Side-chain substitutions in an antibody Fv modelled against an acyl carrier protein

The target was an acyl carrier protein from Bacillaceae, with the sequence MLTKENLLESCLNAIGDLKDIEPSRINMEDKIFADLGFDSLSFLELIVTLEFEFDKEFDYLAHETDDFSVGVLIQKISEGQDK

The starting antibody Fv had the sequence VH: EVQLQESGPSLVKPSQTLSLTCSVTGDSRAINIWSWIRKFPGNKLEYMGYIDQRGNTYYHPSLKSRISITRDTSKNQYYLQLNSVTTEDTATYYCARHLLEYWGQGTSVTVSS VL: DIVLTQSPATLSVTPGDSVSLSCRASQSVSRTLHWYQQKSHESPRLLIKYASQSASGIPSRFSGSGSGTDFTLSINSVETEDFGMYFCQQSHSSPVTFGGGTKLEIK

The site was largely helical, with a hydrophobic patch (L41, L44, I47, V48) amid acidic residues (D17, D20, D39, E45, E51, D59). Initially, the heavy chain (HC) covered S40, L41 and L44 and reached across to D59 and A62, while the light chain (LC) made polar contacts with D17, D20 and E45. Antibody residues carry a chain prefix and are numbered sequentially along each chain; unprefixed residues belong to the target. All structures and effects on binding are a model's estimates, and none was measured. Each variant was made from, and compared with, the current lead, at first the starting design.

The HC N56→F variant was predicted to be on par with the current lead and was not retained. This CDR-H2 position only grazed S40, whether as asparagine or phenylalanine, so the ring apparently found no surface to cover.

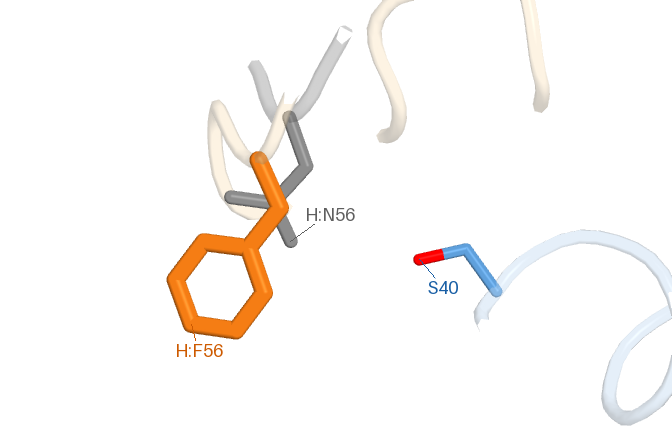
HC N56→F beside S40, with the old side chain in gray, the new one in orange and target residues in blue. Each close-up shows one of several predicted models, with close polar atoms joined by dashes; the discussion ignores those that don't recur across predictions.

As a result of LC T32→R and LC H92→R, predicted affinity rose, and this variant became the current lead. In CDR-L1, the threonine had scarcely reached L18 and E45, whereas LC R32 formed salt bridges with D17 and E45, lay against L18 and hydrogen-bonded to T49. In CDR-L3, LC R92 exchanged the histidine's hydrogen bond with D20 for bonds to the backbone of D17 and L18. Nearby, LC Y50 gained contact with E45. Long cationic side chains plausibly suited this acidic surface, although the shares of the two substitutions could not be separated.

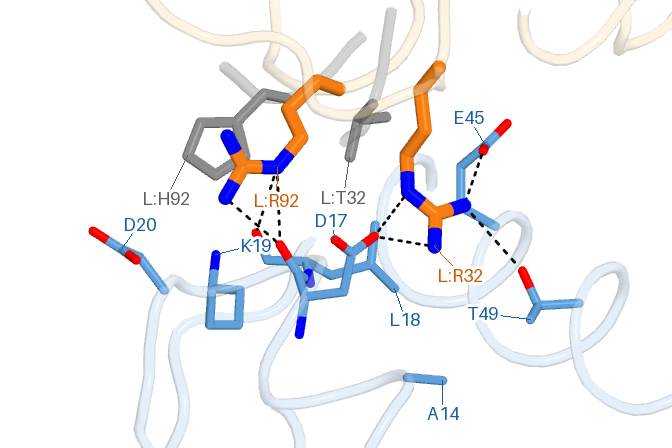
LC T32→R and LC H92→R with D17, L18, D20, E45 and T49.

Predicted affinity after LC Y50→R and LC S91→H was greatly reduced, and both were discarded. The CDR-L2 tyrosine had rested against E45 and hydrogen-bonded to it; the arginine instead formed salt bridges with D17 and E45. LC H91, in CDR-L3, kept the serine's hydrogen bond to E45, but HC H98 lost its own. Losing the ring, or crowding carboxylates already paired with LC R32, may have outweighed the new salt bridges.

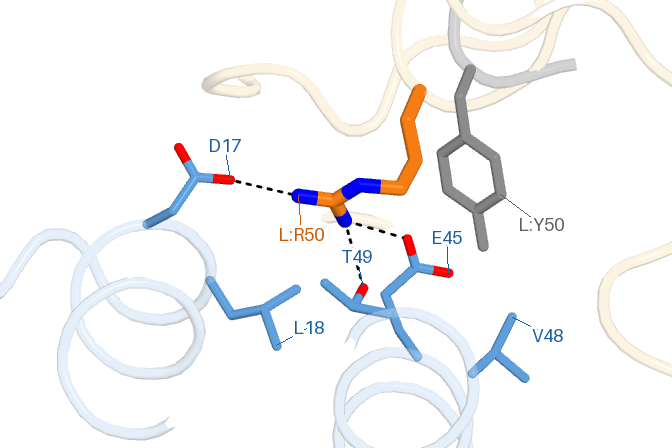
LC Y50→R with D17, L18, E45, V48 and T49.

When the LC S30→K variant was assessed, it was predicted to bind less strongly than the current lead and was set aside. The CDR-L1 serine had hydrogen-bonded to D17. The lysine lay against D17 and formed a salt bridge with D20, as LC R92 now did too, while LC V96 lost contact with L41. These contacts did not clearly explain the decline, but added charge pairing was evidently no guarantee of improvement.

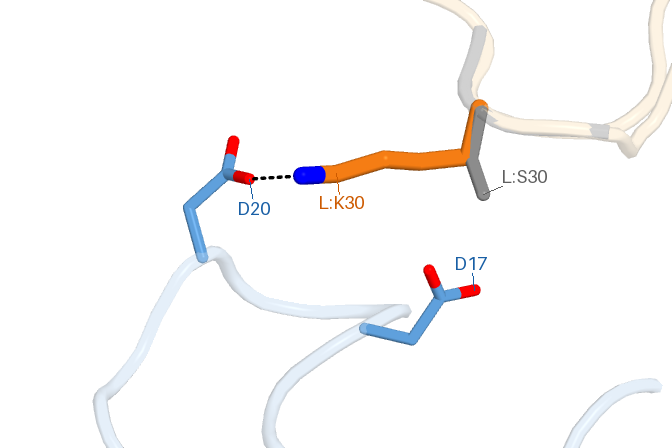
LC S30→K with D17 and D20.

The HC I33→L variant was predicted to be a tighter binder and became the current lead. Both residues at this CDR-H1 position sat against S40, L41 and L44, and the only new contact was between LC R92 and L18. Leucine branches farther from the backbone than isoleucine and may have fitted the hydrophobic patch better, although the contacts alone did not show this.

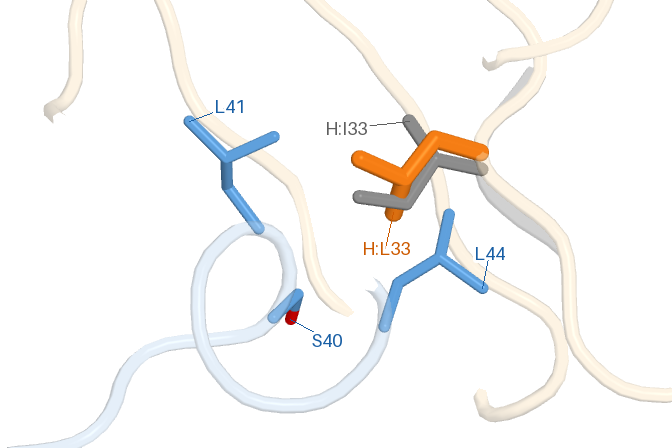
HC I33→L with S40, L41 and L44.

With HC I31→L and HC N32→Q, predicted affinity was neither gained nor lost, and the lead was unchanged. Within CDR-H1, the leucine kept the isoleucine's contact with A62 but traded L61 for I47, while both amides at HC position 32 merely brushed L44. Exchanging one hydrophobic neighbour for another probably left the balance much as before.

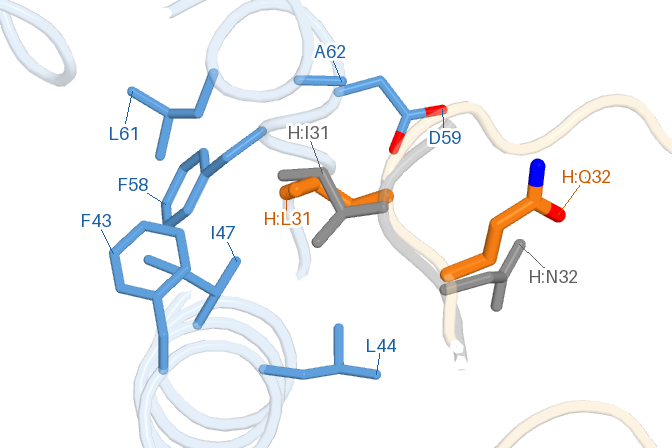
HC I31→L and HC N32→Q with L44, I47, L61 and A62.

Predicted affinity after LC R32→T and LC R92→H, which restored the starting residues, was reduced, so the arginines stayed. The threonine gave up the salt bridges to D17 and E45 and the bond to T49, and the histidine returned to D20 from the backbone of D17 and L18. The pair thus appeared to matter with HC L33 present as well.

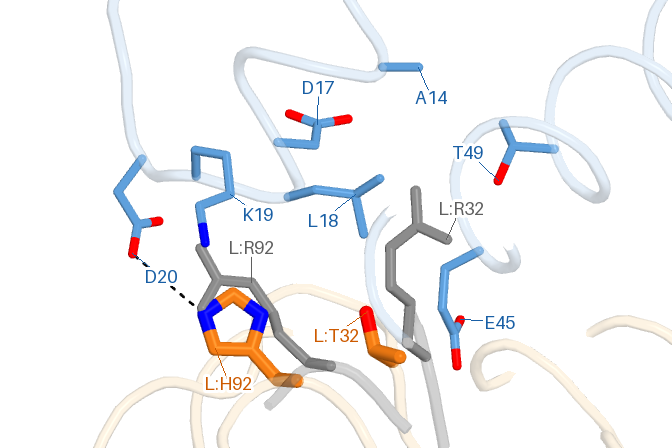
LC R32→T and LC R92→H with D17, L18, D20, E45 and T49.

Assessed for binding, the variant combining HC N56→R and HC L99→G was predicted to match the current lead, and it was not kept. HC R56 reached F33, where the asparagine had only skimmed S40. In CDR-H3, the leucine had hardly met E45, and the glycine hardly met L44. Both positions seemed peripheral.

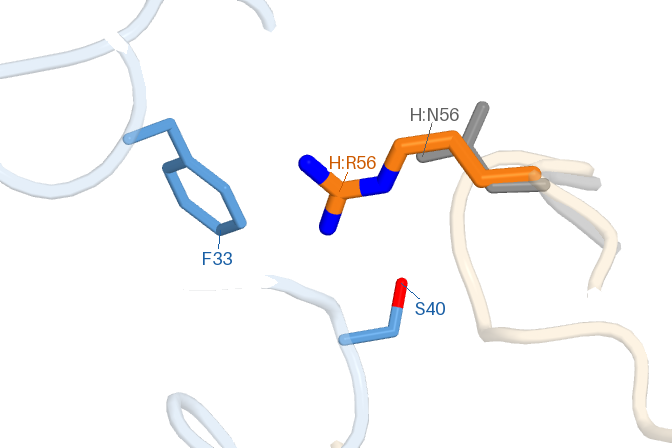
HC N56→R with F33 and S40.

The variant carrying HC I31→L, HC N32→Q and HC E101→D was expected to be level with the current lead, which remained in place. HC L31 again left L61, this time touching L44 as well as I47 and A62, and HC Q32 stayed marginal. Neither acid at HC position 101, in CDR-H3, engaged the target persistently, consistent with the lack of effect.

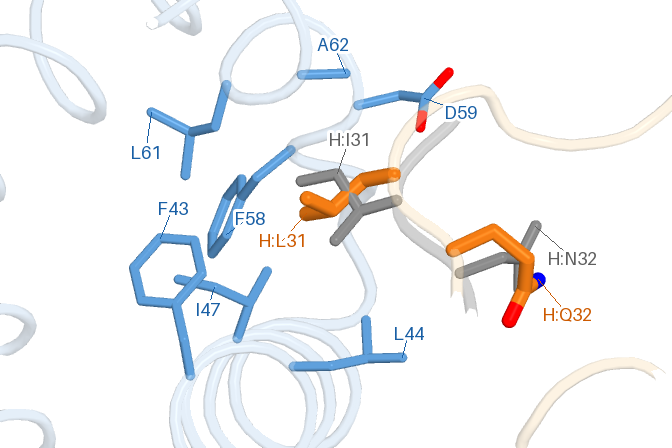
HC I31→L and HC N32→Q with L44, I47, L61 and A62.

As a result of LC S30→I and LC S94→V, predicted affinity fell, and neither was adopted. The serines had hydrogen-bonded to D17 and, from CDR-L3, to D39, respectively. The isoleucine merely lay against D17, while the valine touched L41 and LC V96 lost its contact there. Removing hydroxyl partners from the carboxylates may have been costly, but neither substitution could be singled out.

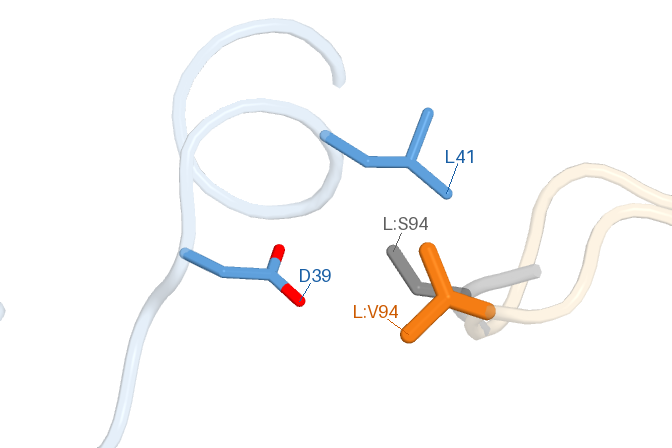
LC S94→V with D39 and L41.

Predicted affinity after HC N56→F, now made on the current lead, was essentially unchanged, and the asparagine was kept. Like the asparagine, the ring made only glancing contact with S40. A new contact between HC R54 and F33 brought no evident benefit.

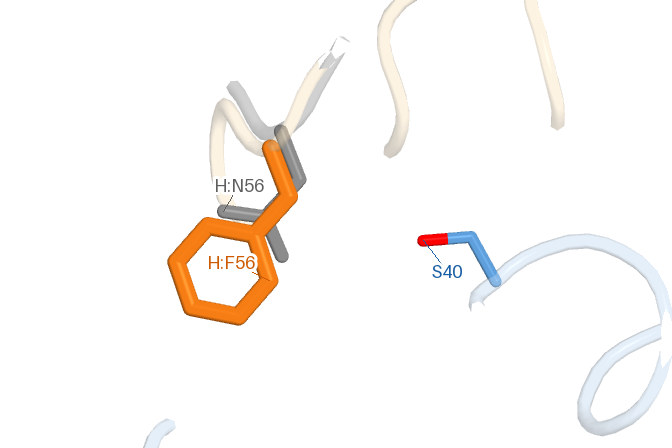
HC N56→F beside S40.

When binding was assessed for the LC R32→V variant, it was predicted to be far weaker than for the current lead, and the arginine was retained. Valine only grazed E45, losing the arginine's salt bridges and its contacts with L18 and T49, and LC S94 lost its bond to D39. This single substitution isolated LC R32 as important. Like threonine, valine presumably lacked the reach and charge to span D17 and E45.

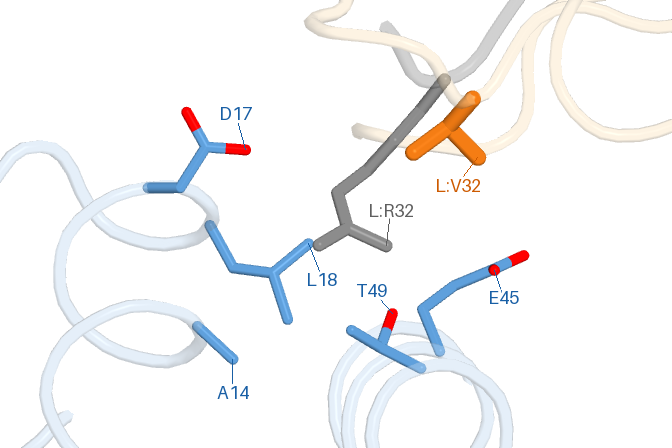
LC R32→V with D17, L18, E45 and T49.

The variant with HC I31→V, HC H98→L and LC S94→W was predicted to be a much looser binder and was dropped. HC V31 touched L44, D59 and A62 but no longer L61. In CDR-H3, HC L98 kept the histidine's contact with L44 and added V48, but could not hydrogen-bond to E45. LC W94 lost the serine's bond to D39 and found no lasting partner. The missing bonds to carboxylates were a plausible cause, though the three effects were confounded.

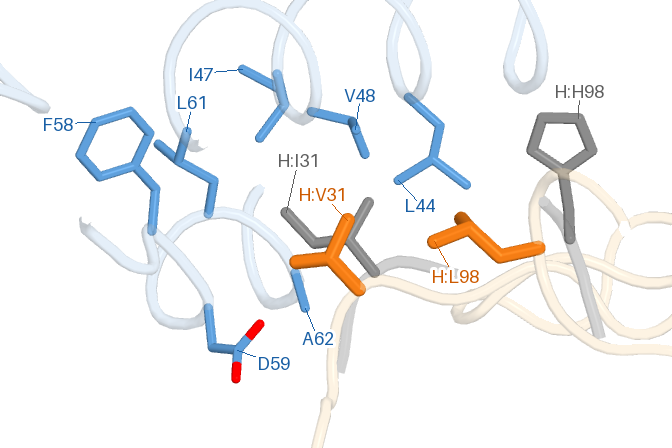
HC I31→V and HC H98→L with L44, V48, D59, L61 and A62.

Following HC I31→L, HC Y58→G and LC S30→M, predicted affinity increased, making this variant the current lead. HC L31 left L61, lay against L44, I47 and A62, and gained a backbone hydrogen bond to D59. Neither tyrosine nor glycine at HC position 58, in CDR-H2, held a contact with the target. LC M30 rested against D17 in place of the serine's hydrogen bond, so that bond was dispensable here. Since HC I31→L had been neutral in other combinations and the other two were never made alone, the gain could not be assigned.

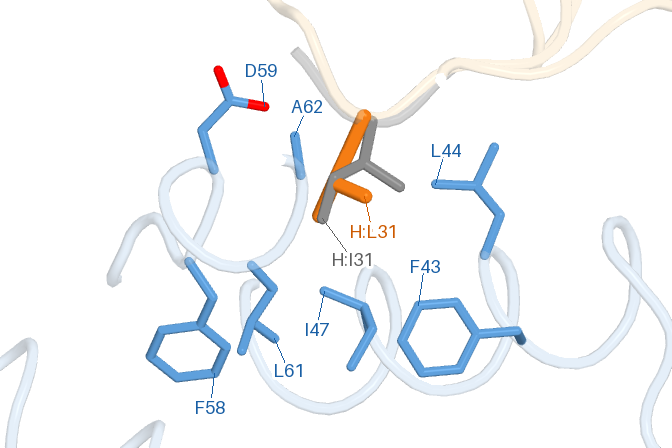
HC I31→L with L44, I47, D59, L61 and A62.

Predicted affinity after LC Y50→S was sharply reduced, and the tyrosine stayed. It had hydrogen-bonded to E45 and lain across E45 and V48, whereas serine made no sustained contact. The backbone bond from HC L31 to D59 also disappeared. Together with the earlier variant containing LC Y50→R, this suggested a need for the ring, which covered the helix while placing a hydroxyl at E45.

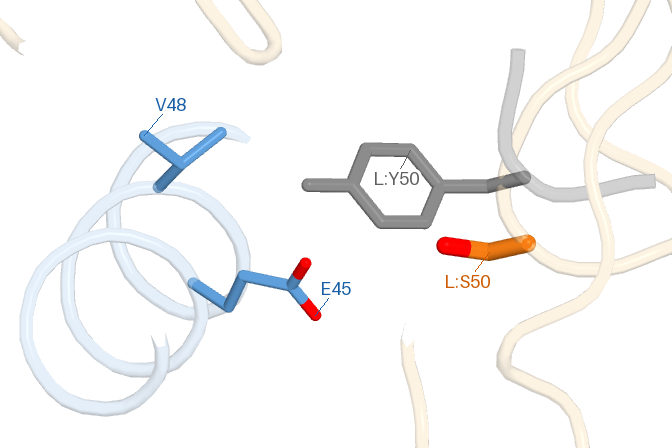
LC Y50→S with E45 and V48.

The best design overall carried HC I31→L, HC I33→L, HC Y58→G, LC S30→M, LC T32→R and LC H92→R. It was predicted to bind far better than the starting design, with a confidently modelled interface. Its sequence was VH: EVQLQESGPSLVKPSQTLSLTCSVTGDSRALNLWSWIRKFPGNKLEYMGYIDQRGNTGYHPSLKSRISITRDTSKNQYYLQLNSVTTEDTATYYCARHLLEYWGQGTSVTVSS VL: DIVLTQSPATLSVTPGDSVSLSCRASQSVMRRLHWYQQKSHESPRLLIKYASQSASGIPSRFSGSGSGTDFTLSINSVETEDFGMYFCQQSRSSPVTFGGGTKLEIK

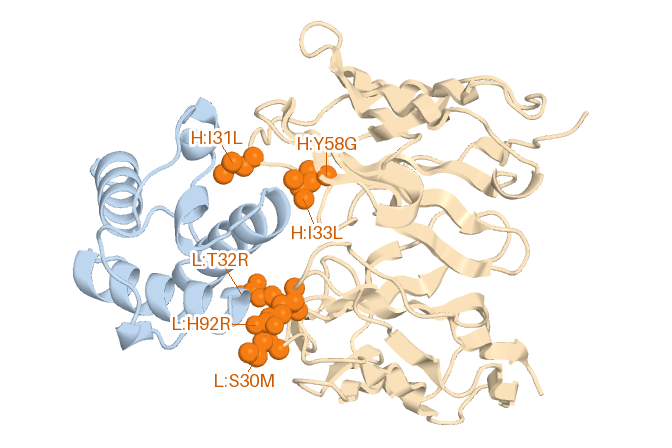
The final complex, with the target in pale blue, the antibody in pale orange and side chains that differ from the start as orange spheres.

Taken together, the predictions favored a hydrophobic centre with polar partners for the surrounding acids. The clearest preferences were arginine at LC position 32, bridging D17 and E45; tyrosine at LC position 50, against E45 and V48; and leucine over isoleucine at HC position 33, on L41 and L44. With less direct support, they favored LC R92 at the D17 backbone, an aliphatic residue at HC position 31, and hydrogen-bond donors at HC position 98 for E45 and LC position 94 for D39. HC R29, paired with E51 and D59, and HC D52, bonded to S40, were never varied, while substitutions at HC positions 32, 56, 99 and 101 made little apparent difference. The predictions argued against short side chains at LC positions 32 and 50 and against further positive charge at LC positions 30 and 50, and they suggested caution in replacing the polar partners of D39 and E45 with hydrophobic residues.